Engineer: The target is a CENP-V/GFA domain-containing protein from Actinomycetota, possibly just one domain of it, and the design is a 76-residue helical minibinder.

Target sequence: MTQTGRCLCGEISYEFSGDLIATAVCHCDHCQRQSGAAFSVNLIMHVDQVTVTGPIKTFEDRGEKGDAVYVHRRFCGRCGSPILSELVEPPGLVALKAGTLDDRTVVQPQVQAWCVDKQPWVDLGELHAMERE

Starting binder: NRHLRFIIYAMLAGGNYKEAVELMKRSMSEDKAKELLINFAKQFFDEEKYQRAKEEIENTDDLEEAADIMEEIASQ

Backbone model:
């Protein structure tokens, strides 16, 4: 089954197919800052499942330790929409940002992570929760 | 690496134990990987399943076997 999405302005688009590895919410500080929202919602998949079209830009996220780039955060340079995050090591895994899907109603998170950073007004009910992972 | 750990835990929550173990083998020690699997089981399995996972994983020499253990226990 092939699914599609785009940034706000439409300059970046994508399609992906195949089974997801997982669907997860992340409450971490970096996800909040990058999204401008209380958390990110991520479709996790192999990089070869997704094809991105358009002039996507990359932010090299060095994480809390700050020494080396550990994640490439890819976004639209015109409208700012975050599209996906990609692990640098090991390569081959992406977290696609669910808010950019054309049909967002198919998203079903399985877990919420980094709940130590979760905003106190957010309540995702009984979704399985991890404090520091 | 927080993003790596996030992905590993998401894989486990999705039931992809073998893939999670492959990632763990490339990024952490065997002892740390077993600890992570046992901690996941503590948070996500009921008490009976958790105790089985803990005992069986602590007694294995092989992370691939640990993934099989998790998959078997989760399927029950």
């Amino acid at each position: 089954m092939t699914q599609t999405g785009r940034c706000l302005c439409g300059e970046i688009s994508y399609e992906f197919s195949g089974d997801l590895i997982a669907t997860a919410v992340c409450h971490c500080d970096h996800c909040q800052r990058q999204s401008g929202a209380a958390f990110s919602v991520n479709l996790i998949m192999h990089v070869d499942q997704v094809t991105v079209t358009g002039p996507i830009k990359t932010f090299e996220d060095r994480g809390e330790k700050g020494d080396a780039v550990y994640v490439h955060r890819r976004f639209c340079g015109r409208c700012g929409s975050p599209i996906l995050s990609e692990l640098v090591e090991p390569p081959g895994l992406v977290a696609l940002k669910a808010g950019t899907l054309d049909d967002r109603t198919v998203v079903q998170p399985q877990v919420q992570a980094w709940c130590v950073d979760k905003q106190p007004w957010v309540d995702l009910g009984e979704l399985h929760a991890m404090e520091r992972e | 690496n927080r993003h790596l750990r996030f992905i590993i835990y998401a894989m486990l929550a999705g039931g992809n134990y073998k893939e999670a173990v492959e990632l763990m083998k490339r990024s952490m020690s065997e002892d740390k990987a077993k600890e992570l699997l046992i901690n996941f089981a503590k948070q996500f399995f009921d008490e009976e399943k958790y105790q089985r996972a803990k005992e069986e994983i602590e007694n294995t020499d092989d992370l691939e076997e640990a993934a099989d253990i998790m998959e078997e226990i989760a399927s029950q």

What does the site look like?

Analyst: Target strands supply largely nonpolar residues such as Ile21, Ile44, Leu87 and Val111, while loops contribute Glu64, Pro90, His128, Met130 and Glu133. The binder meets them mainly with its first helix. All structures and outcomes here are computed, not measured. Each variant is compared with the parent sequence, meaning the best design so far.

Engineer: Consider Asn1Leu + Arg26Glu. Binder Asn1 rests on target Tyr70, and Arg26 on target Pro90. Does this raise, lower or preserve binding?

Analyst: It lowers predicted binding. The variant has no reliable pose, so its contacts are unknown. An acid at binder position 26 might be repelled by target Glu89, next to Pro90, but either swap could be responsible.

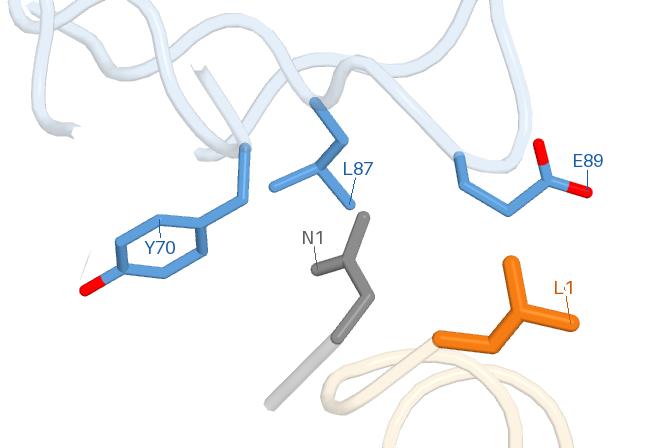
Asn1Leu near Tyr70, Leu87 and Glu89, with the old side chain gray, the new one orange and target residues blue. Each close-up shows one of several predicted models, with close polar atoms joined by dashes; some don't hold up in repeat predictions, and the text doesn't count them.

Engineer: Binder Phe6 lies against target Ala24, Cys26, Asn42, Ile44 and Ala113, while Arg5, Gly14 and Gln43 only graze the target. Is Arg5His + Phe6Val + Gly14Gln + Gln43Met likely to hurt?

Analyst: Yes, it is predicted to hurt, and no convincing complex emerges. Losing the broad ring of Phe6 is my main suspect, since valine is much smaller.

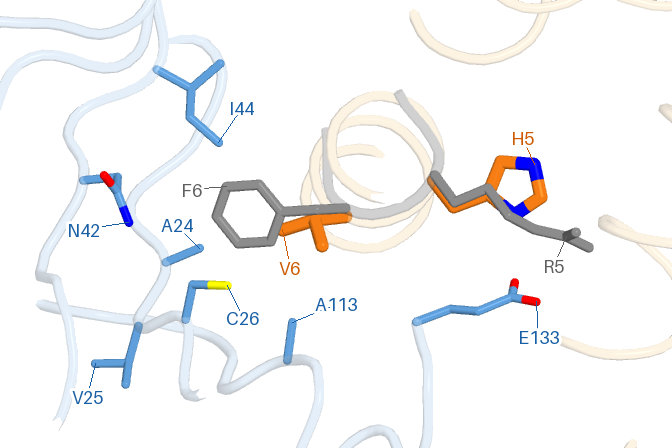
Phe6Val and Arg5His with target Ala24, Cys26, Asn42, Ile44, Ala113 and Glu133.

Engineer: Does His3Phe + Met11Ala + Glu19Val + Phe44Leu make the binder stick better? On the target, His3 touches Tyr70, Val71 and Leu87; Met11 touches Ile21 and Leu93; Glu19 meets Ile21 and hydrogen-bonds to His46; and Phe44 covers Val111, His128 and Met130.

Analyst: Yes, predicted binding improves greatly, and this becomes the parent sequence. Phe3 keeps histidine's partners and adds target Ser85 and Ala95. The other swaps shed contacts: Ala11 only brushes the target, Val19 keeps just Ile21, and Leu44 just His128. A larger, nonpolar ring plausibly suits the patch around position 3, though no swap is isolated.

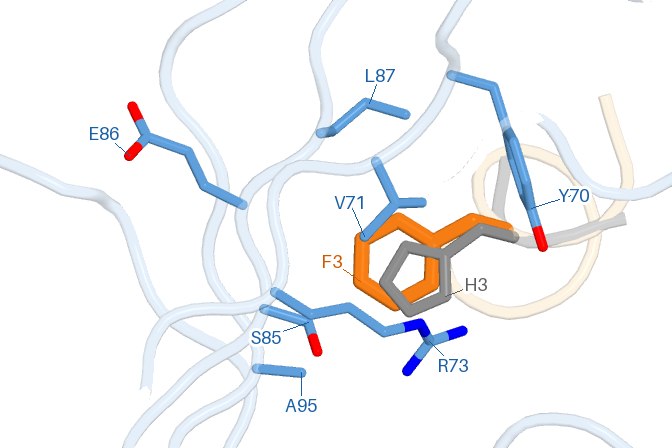
His3Phe among target Tyr70, Val71, Ser85, Leu87 and Ala95.

Engineer: Binder Phe3 now fills that patch, and Ala10 lightly touches target Ala22, Ala24, Ile44, Val111 and Met130. Does Phe3His + Ala10Glu compromise binding relative to the parent sequence?

Analyst: Yes, severely, according to the prediction, which offers no trustworthy pose. Besides giving up the phenyl ring, the variant probably forces a charge into a tight, greasy space, where it would lose its water without gaining a partner.

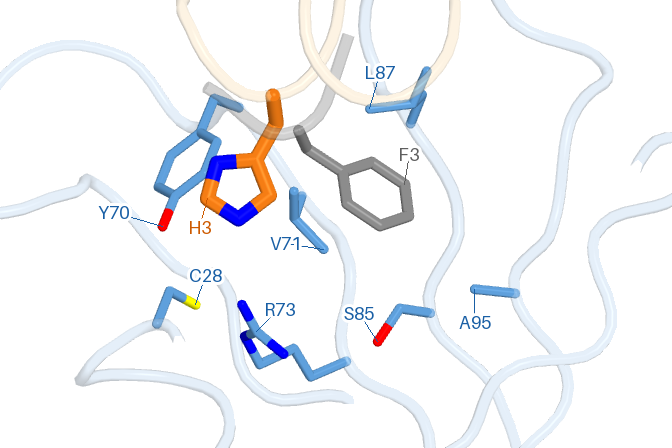
Phe3His beside target Tyr70, Val71, Ser85, Leu87 and Ala95.

Engineer: State how Phe6Val + Asn16Phe alters the interaction. Binder Phe6 occupies its pocket by target Ile44, and Asn16 both touches target Ile21 and hydrogen-bonds to its backbone.

Analyst: The modelled interaction is greatly diminished. Val6 reaches only target Cys26 and Ala113. Phe16 still touches Ile21 but loses the hydrogen bond, and binder Val19 comes away from Ile21. An underfilled pocket and a lost polar anchor probably both contribute.

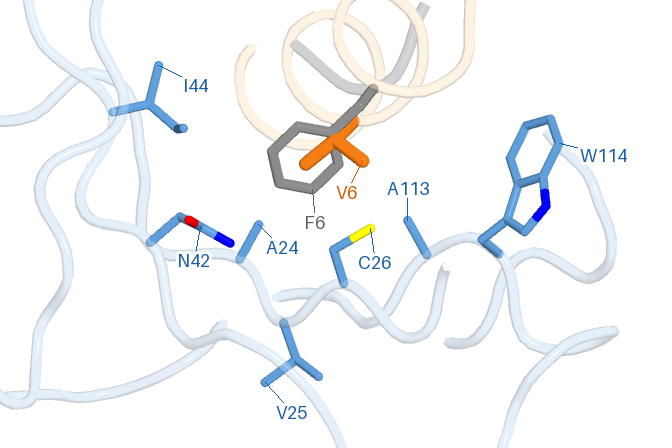
Phe6Val with target Ala24, Cys26, Asn42, Ile44 and Ala113.

Engineer: Binder Phe3 sits in the target's Val71 patch, Ala13 on Val111 and Val19 on Ile21, while Phe40 skims His128. Is binding enhanced by Phe3Val + Ala13Val + Val19Tyr + Phe40Leu?

Analyst: No, it is expected to fall sharply, and the binder's placement is uncertain. Valine is nonpolar but may be too short to replace Phe3. The other swaps cloud that reading.

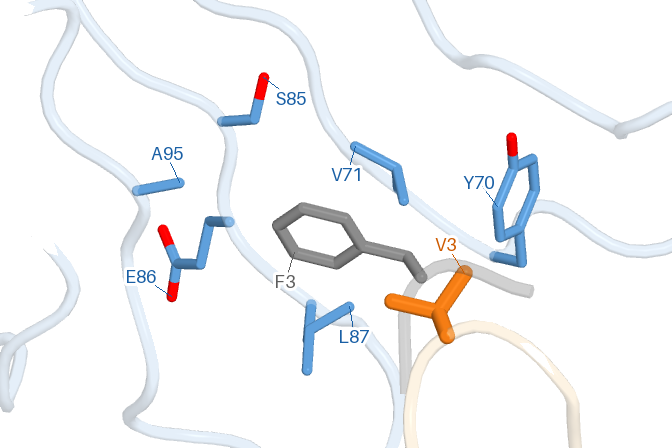
Phe3Val near target Tyr70, Val71, Ser85, Leu87 and Ala95.

Engineer: Consider Arg2Asp + Ala10Glu + Arg26Leu + Gln43Met. Binder Arg2 forms a salt bridge with target Glu64 and touches Trp114; Arg26 pairs with Glu89 and touches Pro90. Ala10 grazes the strands, and Gln43 meets target His128. Does binding rise, fall or hold?

Analyst: Predicted binding falls steeply, with no dependable pose. The variant removes both salt-bridging arginines and again puts glutamate in nonpolar surroundings. Asp2 may also repel target Glu64.

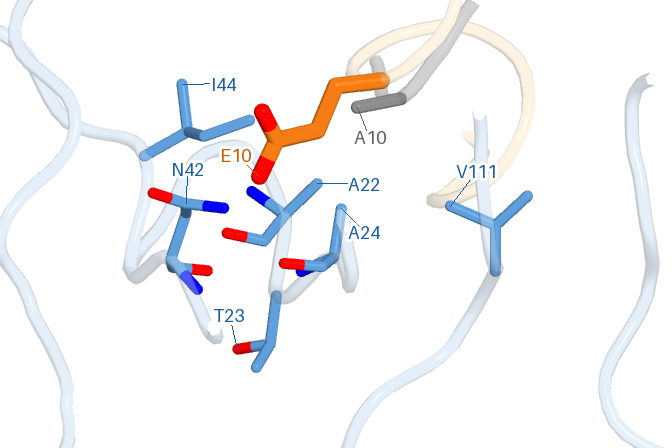
Ala10Glu, laid onto the parent's pose, near target Ala22, Ala24, Ile44 and Val111.

Engineer: Is Arg5Lys + Ile7Glu likely to hurt? Binder Arg5 brushes target Arg132 and Glu133, and Ile7 nestles against target Ile44, Leu87 and Leu93.

Analyst: Yes, the model says it hurts. Glu7 retains only Leu93, and Lys5 stays marginal, although binder Arg2 gains a backbone hydrogen bond with target Trp114. A carboxylate among aliphatic side chains is the likelier problem.

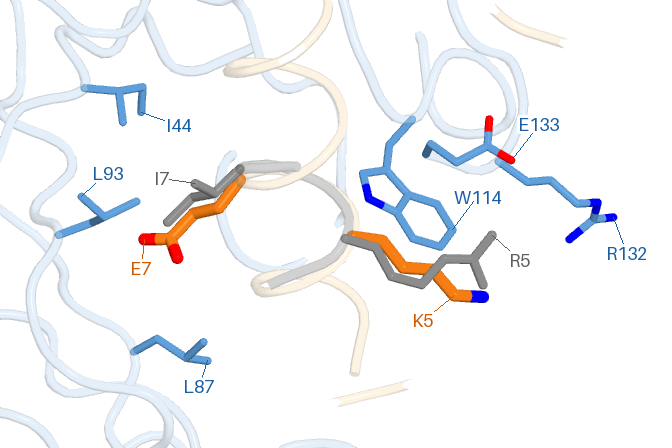
Ile7Glu and Arg5Lys with target Ile44, Leu87, Leu93, Trp114, Arg132 and Glu133.

Engineer: Does Phe6Leu + Tyr9His + Leu23Thr + Leu44Ala tighten binding? Phe6 fills its pocket, Tyr9 lies on target Met130 and Glu133, Leu23 on target Leu93, and Leu44 on target His128.

Analyst: No, computed binding is much worse. His9 keeps its partners, but Leu6 holds only target Cys26, Thr23 makes glancing contact, and Ala44 has no lasting partner. Smaller side chains seem to thin the packing in several places at once.

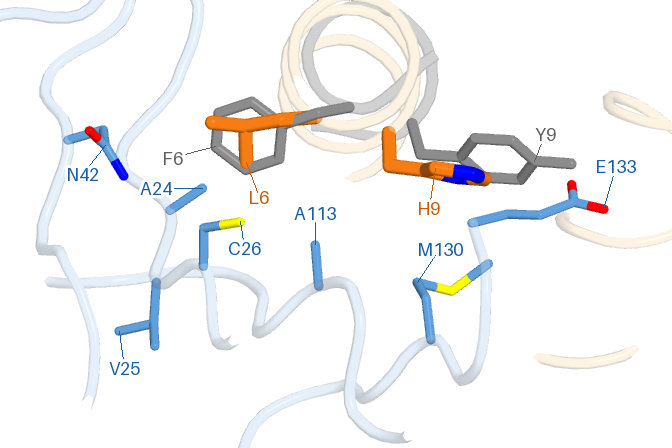
Phe6Leu and Tyr9His with target Ala24, Cys26, Asn42, Ala113, Met130 and Glu133.

Engineer: Binder Ala13 touches target Val111, and Arg26 has its Glu89 salt bridge and Pro90 contact. Does Ala13Phe + Arg26Lys compromise binding?

Analyst: No, it is a predicted improvement and becomes the parent sequence. Phe13 spans target Val111, His128 and Met130, the surface that binder Phe44 originally covered. Lys26 keeps Pro90 without the salt bridge, and binder Gln43 leaves His128. The added aromatic packing probably outweighs those losses.

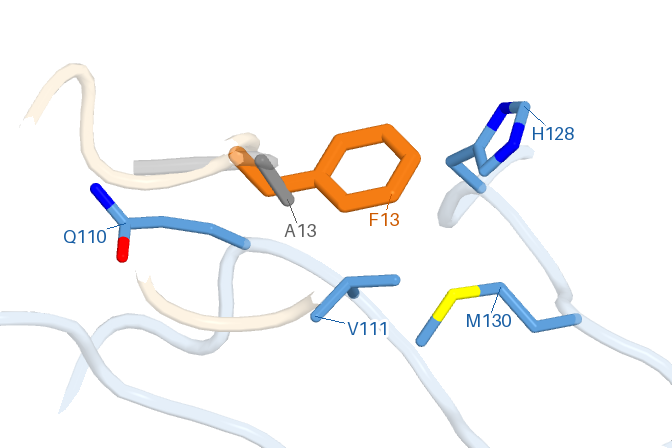
Ala13Phe beside target Gln110, Val111, His128 and Met130.

Engineer: State how Ala11Ile + Phe13Leu + Val19Gln + Gln43Asp alters the interaction. Ala11 skims target Ile21 and Ala22, Phe13 covers that Val111 surface, Val19 leans on Ile21, and Gln43 has no consistent contact.

Analyst: The predicted interaction is much weaker. Leu13 keeps only target Val111, and Asp43 just grazes His128. Ile11 now presses on target Ile21, but Gln19 hardly reaches it, and binder Asn16 loses its packing and hydrogen bond there. Bulk at position 11 may displace those neighbours, while leucine covers less than the ring.

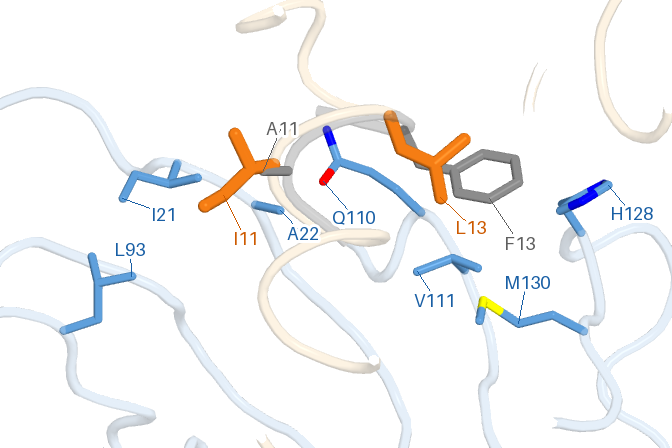
Phe13Leu and Ala11Ile with target Ile21, Ala22, Val111, His128 and Met130.

Engineer: Binder Leu23 contacts target Pro90 and Leu93, whereas Leu36 has no regular target partner. Is binding enhanced by Leu23Tyr + Leu36Ile?

Analyst: Yes, it is enhanced in the prediction, and both swaps enter the parent sequence. Tyr23 adds target Leu87 and Pro91 and hydrogen-bonds to the Pro91 backbone. Binder Asn1 also gains a hydrogen bond to the backbone of target Glu89. Ile36 stays off the interface, so tyrosine is the likelier contributor, offering a ring for the prolines and a polar tip for the loop.

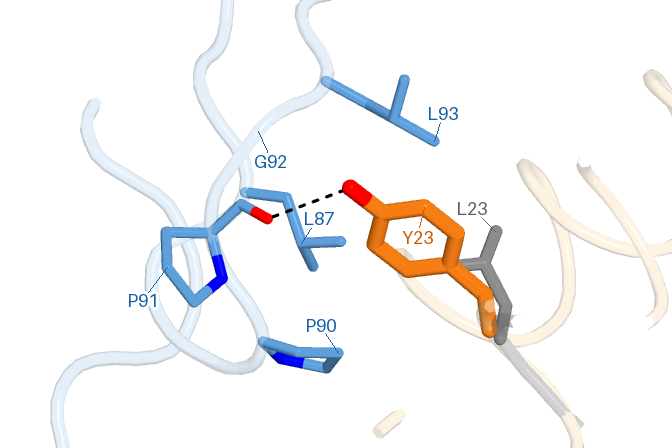
Leu23Tyr against target Leu87, Pro90, Pro91 and Leu93.

Engineer: Consider Tyr9Asp + Phe13Tyr. Tyr9 rests on target Met130 and Glu133, and Phe13 on target Val111, His128 and Met130. Is binding raised, lowered or preserved?

Analyst: Modelled binding is lowered. Tyr13 keeps the same partners, but Asp9 holds only Met130, while binder Arg5 settles against Glu133. Replacing a ring with an acid near that glutamate is the plausible cost, though the extra hydroxyl at position 13 could also matter.

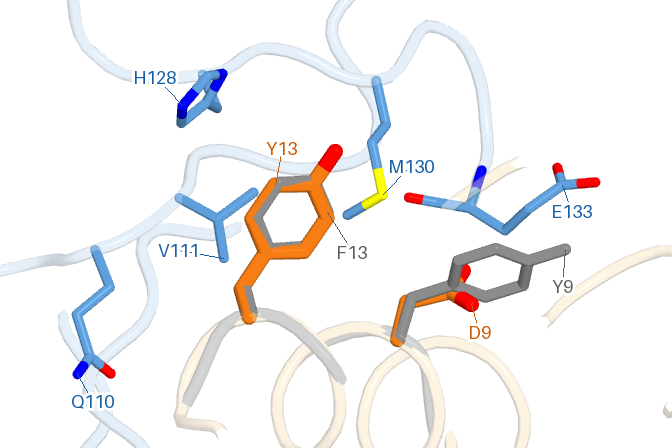
Phe13Tyr and Tyr9Asp with target Val111, His128, Met130 and Glu133.

Engineer: Would Arg2Ala + Leu4Ile hurt? Arg2 pairs with target Glu64 and touches Trp114, and Leu4 lies on target Leu87 and Pro90.

Analyst: Yes, it is expected to. Ile4 keeps leucine's contacts and Ala2 still touches Trp114, but the salt bridge disappears, as does binder Asn1's hydrogen bond to target Glu89. Those polar links probably help secure the start of the helix.

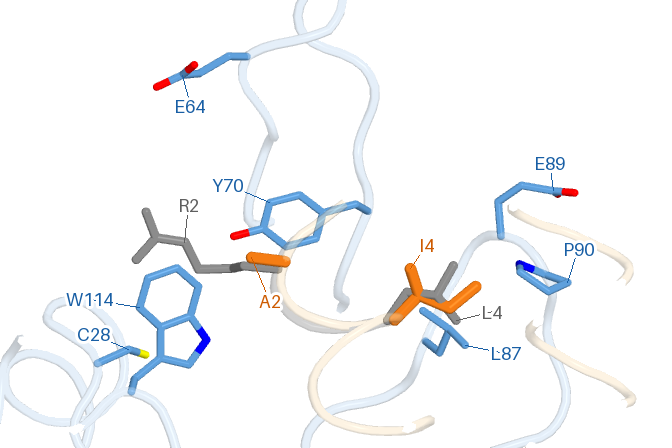
Arg2Ala and Leu4Ile with target Glu64, Leu87, Glu89, Pro90 and Trp114.

Engineer: Does Phe3Ser + Arg5Lys + Phe6Met + Leu44Ile give a stronger grip? Phe3 contacts target Val71, Ser85, Leu87 and Ala95, and Phe6 fills its pocket. Arg5 now forms a salt bridge with target Glu133, and Leu44 touches His128.

Analyst: No, the predicted grip is far weaker. Ser3 keeps only Leu87, and Met6 only target Ala113. Lys5 touches Glu133 without the salt bridge, and Ile44 stays on His128. Binder Asn1 also loses its contacts. Removing both rings likely hollows out the centre of the interface.

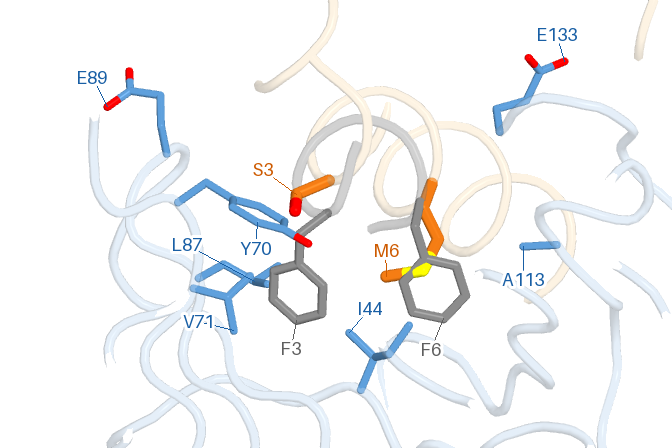
Phe6Met and Phe3Ser with target Ile44, Tyr70, Val71, Leu87 and Ala113.

Engineer: With Phe3 in that same patch and Ala10 grazing target Ala22, Ala24, Ile44 and Val111, does Phe3Ser + Ala10Leu compromise binding?

Analyst: Yes, the computed loss is large. The binder shifts, leaving Ser3 brushing target Glu89 and Pro90, and Leu10 with only light contacts. Binder Phe6 and Ile7 find new partners, but Asn1's contacts and Arg2's salt bridge vanish. Serine probably cannot anchor the helix, and leucine may wedge it aside.

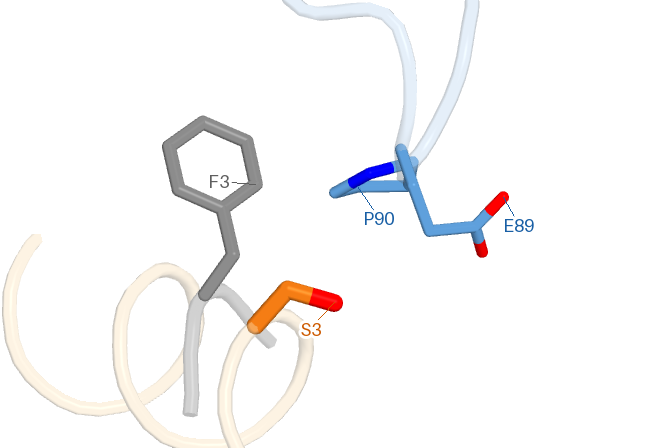
Phe3Ser near target Glu89 and Pro90, with the old binder laid onto the new pose.

Engineer: Which design comes out best overall?

Analyst: The one carrying His3Phe + Met11Ala + Ala13Phe + Glu19Val + Leu23Tyr + Arg26Lys + Leu36Ile + Phe44Leu. It is predicted to bind far better than the start, with a confidently modelled interface.

Final binder: NRFLRFIIYAALFGGNYKVAVEYMKKSMSEDKAKEILINFAKQLFDEEKYQRAKEEIENTDDLEEAADIMEEIASQ

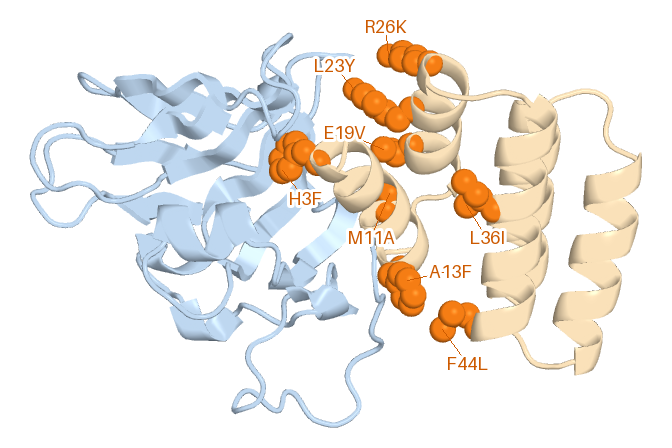
The whole final complex, with the target pale blue, the binder pale orange and side chains that differ from the start as orange spheres.

Engineer: What does this target want from a binder?

Analyst: The predictions favor phenylalanines along the first helix: position 3 against target Val71 and Leu87, position 6 in the pocket by Cys26 and Ile44, and position 13 across Val111, His128 and Met130. They also favor nonpolar Ile7 between them, Tyr9 on target Met130, and Tyr23 against the proline loop. At the edges, binder Arg2 and Arg5 pair with target Glu64 and Glu133, and Asn16 hydrogen-bonds to the Ile21 backbone.

Because swaps come in groups, individual roles remain inferences. The pattern argues for keeping positions 10 and 11 small, and against shrinking the aromatic anchors, placing acids at 7 or 10, or bringing acids near the target's glutamates.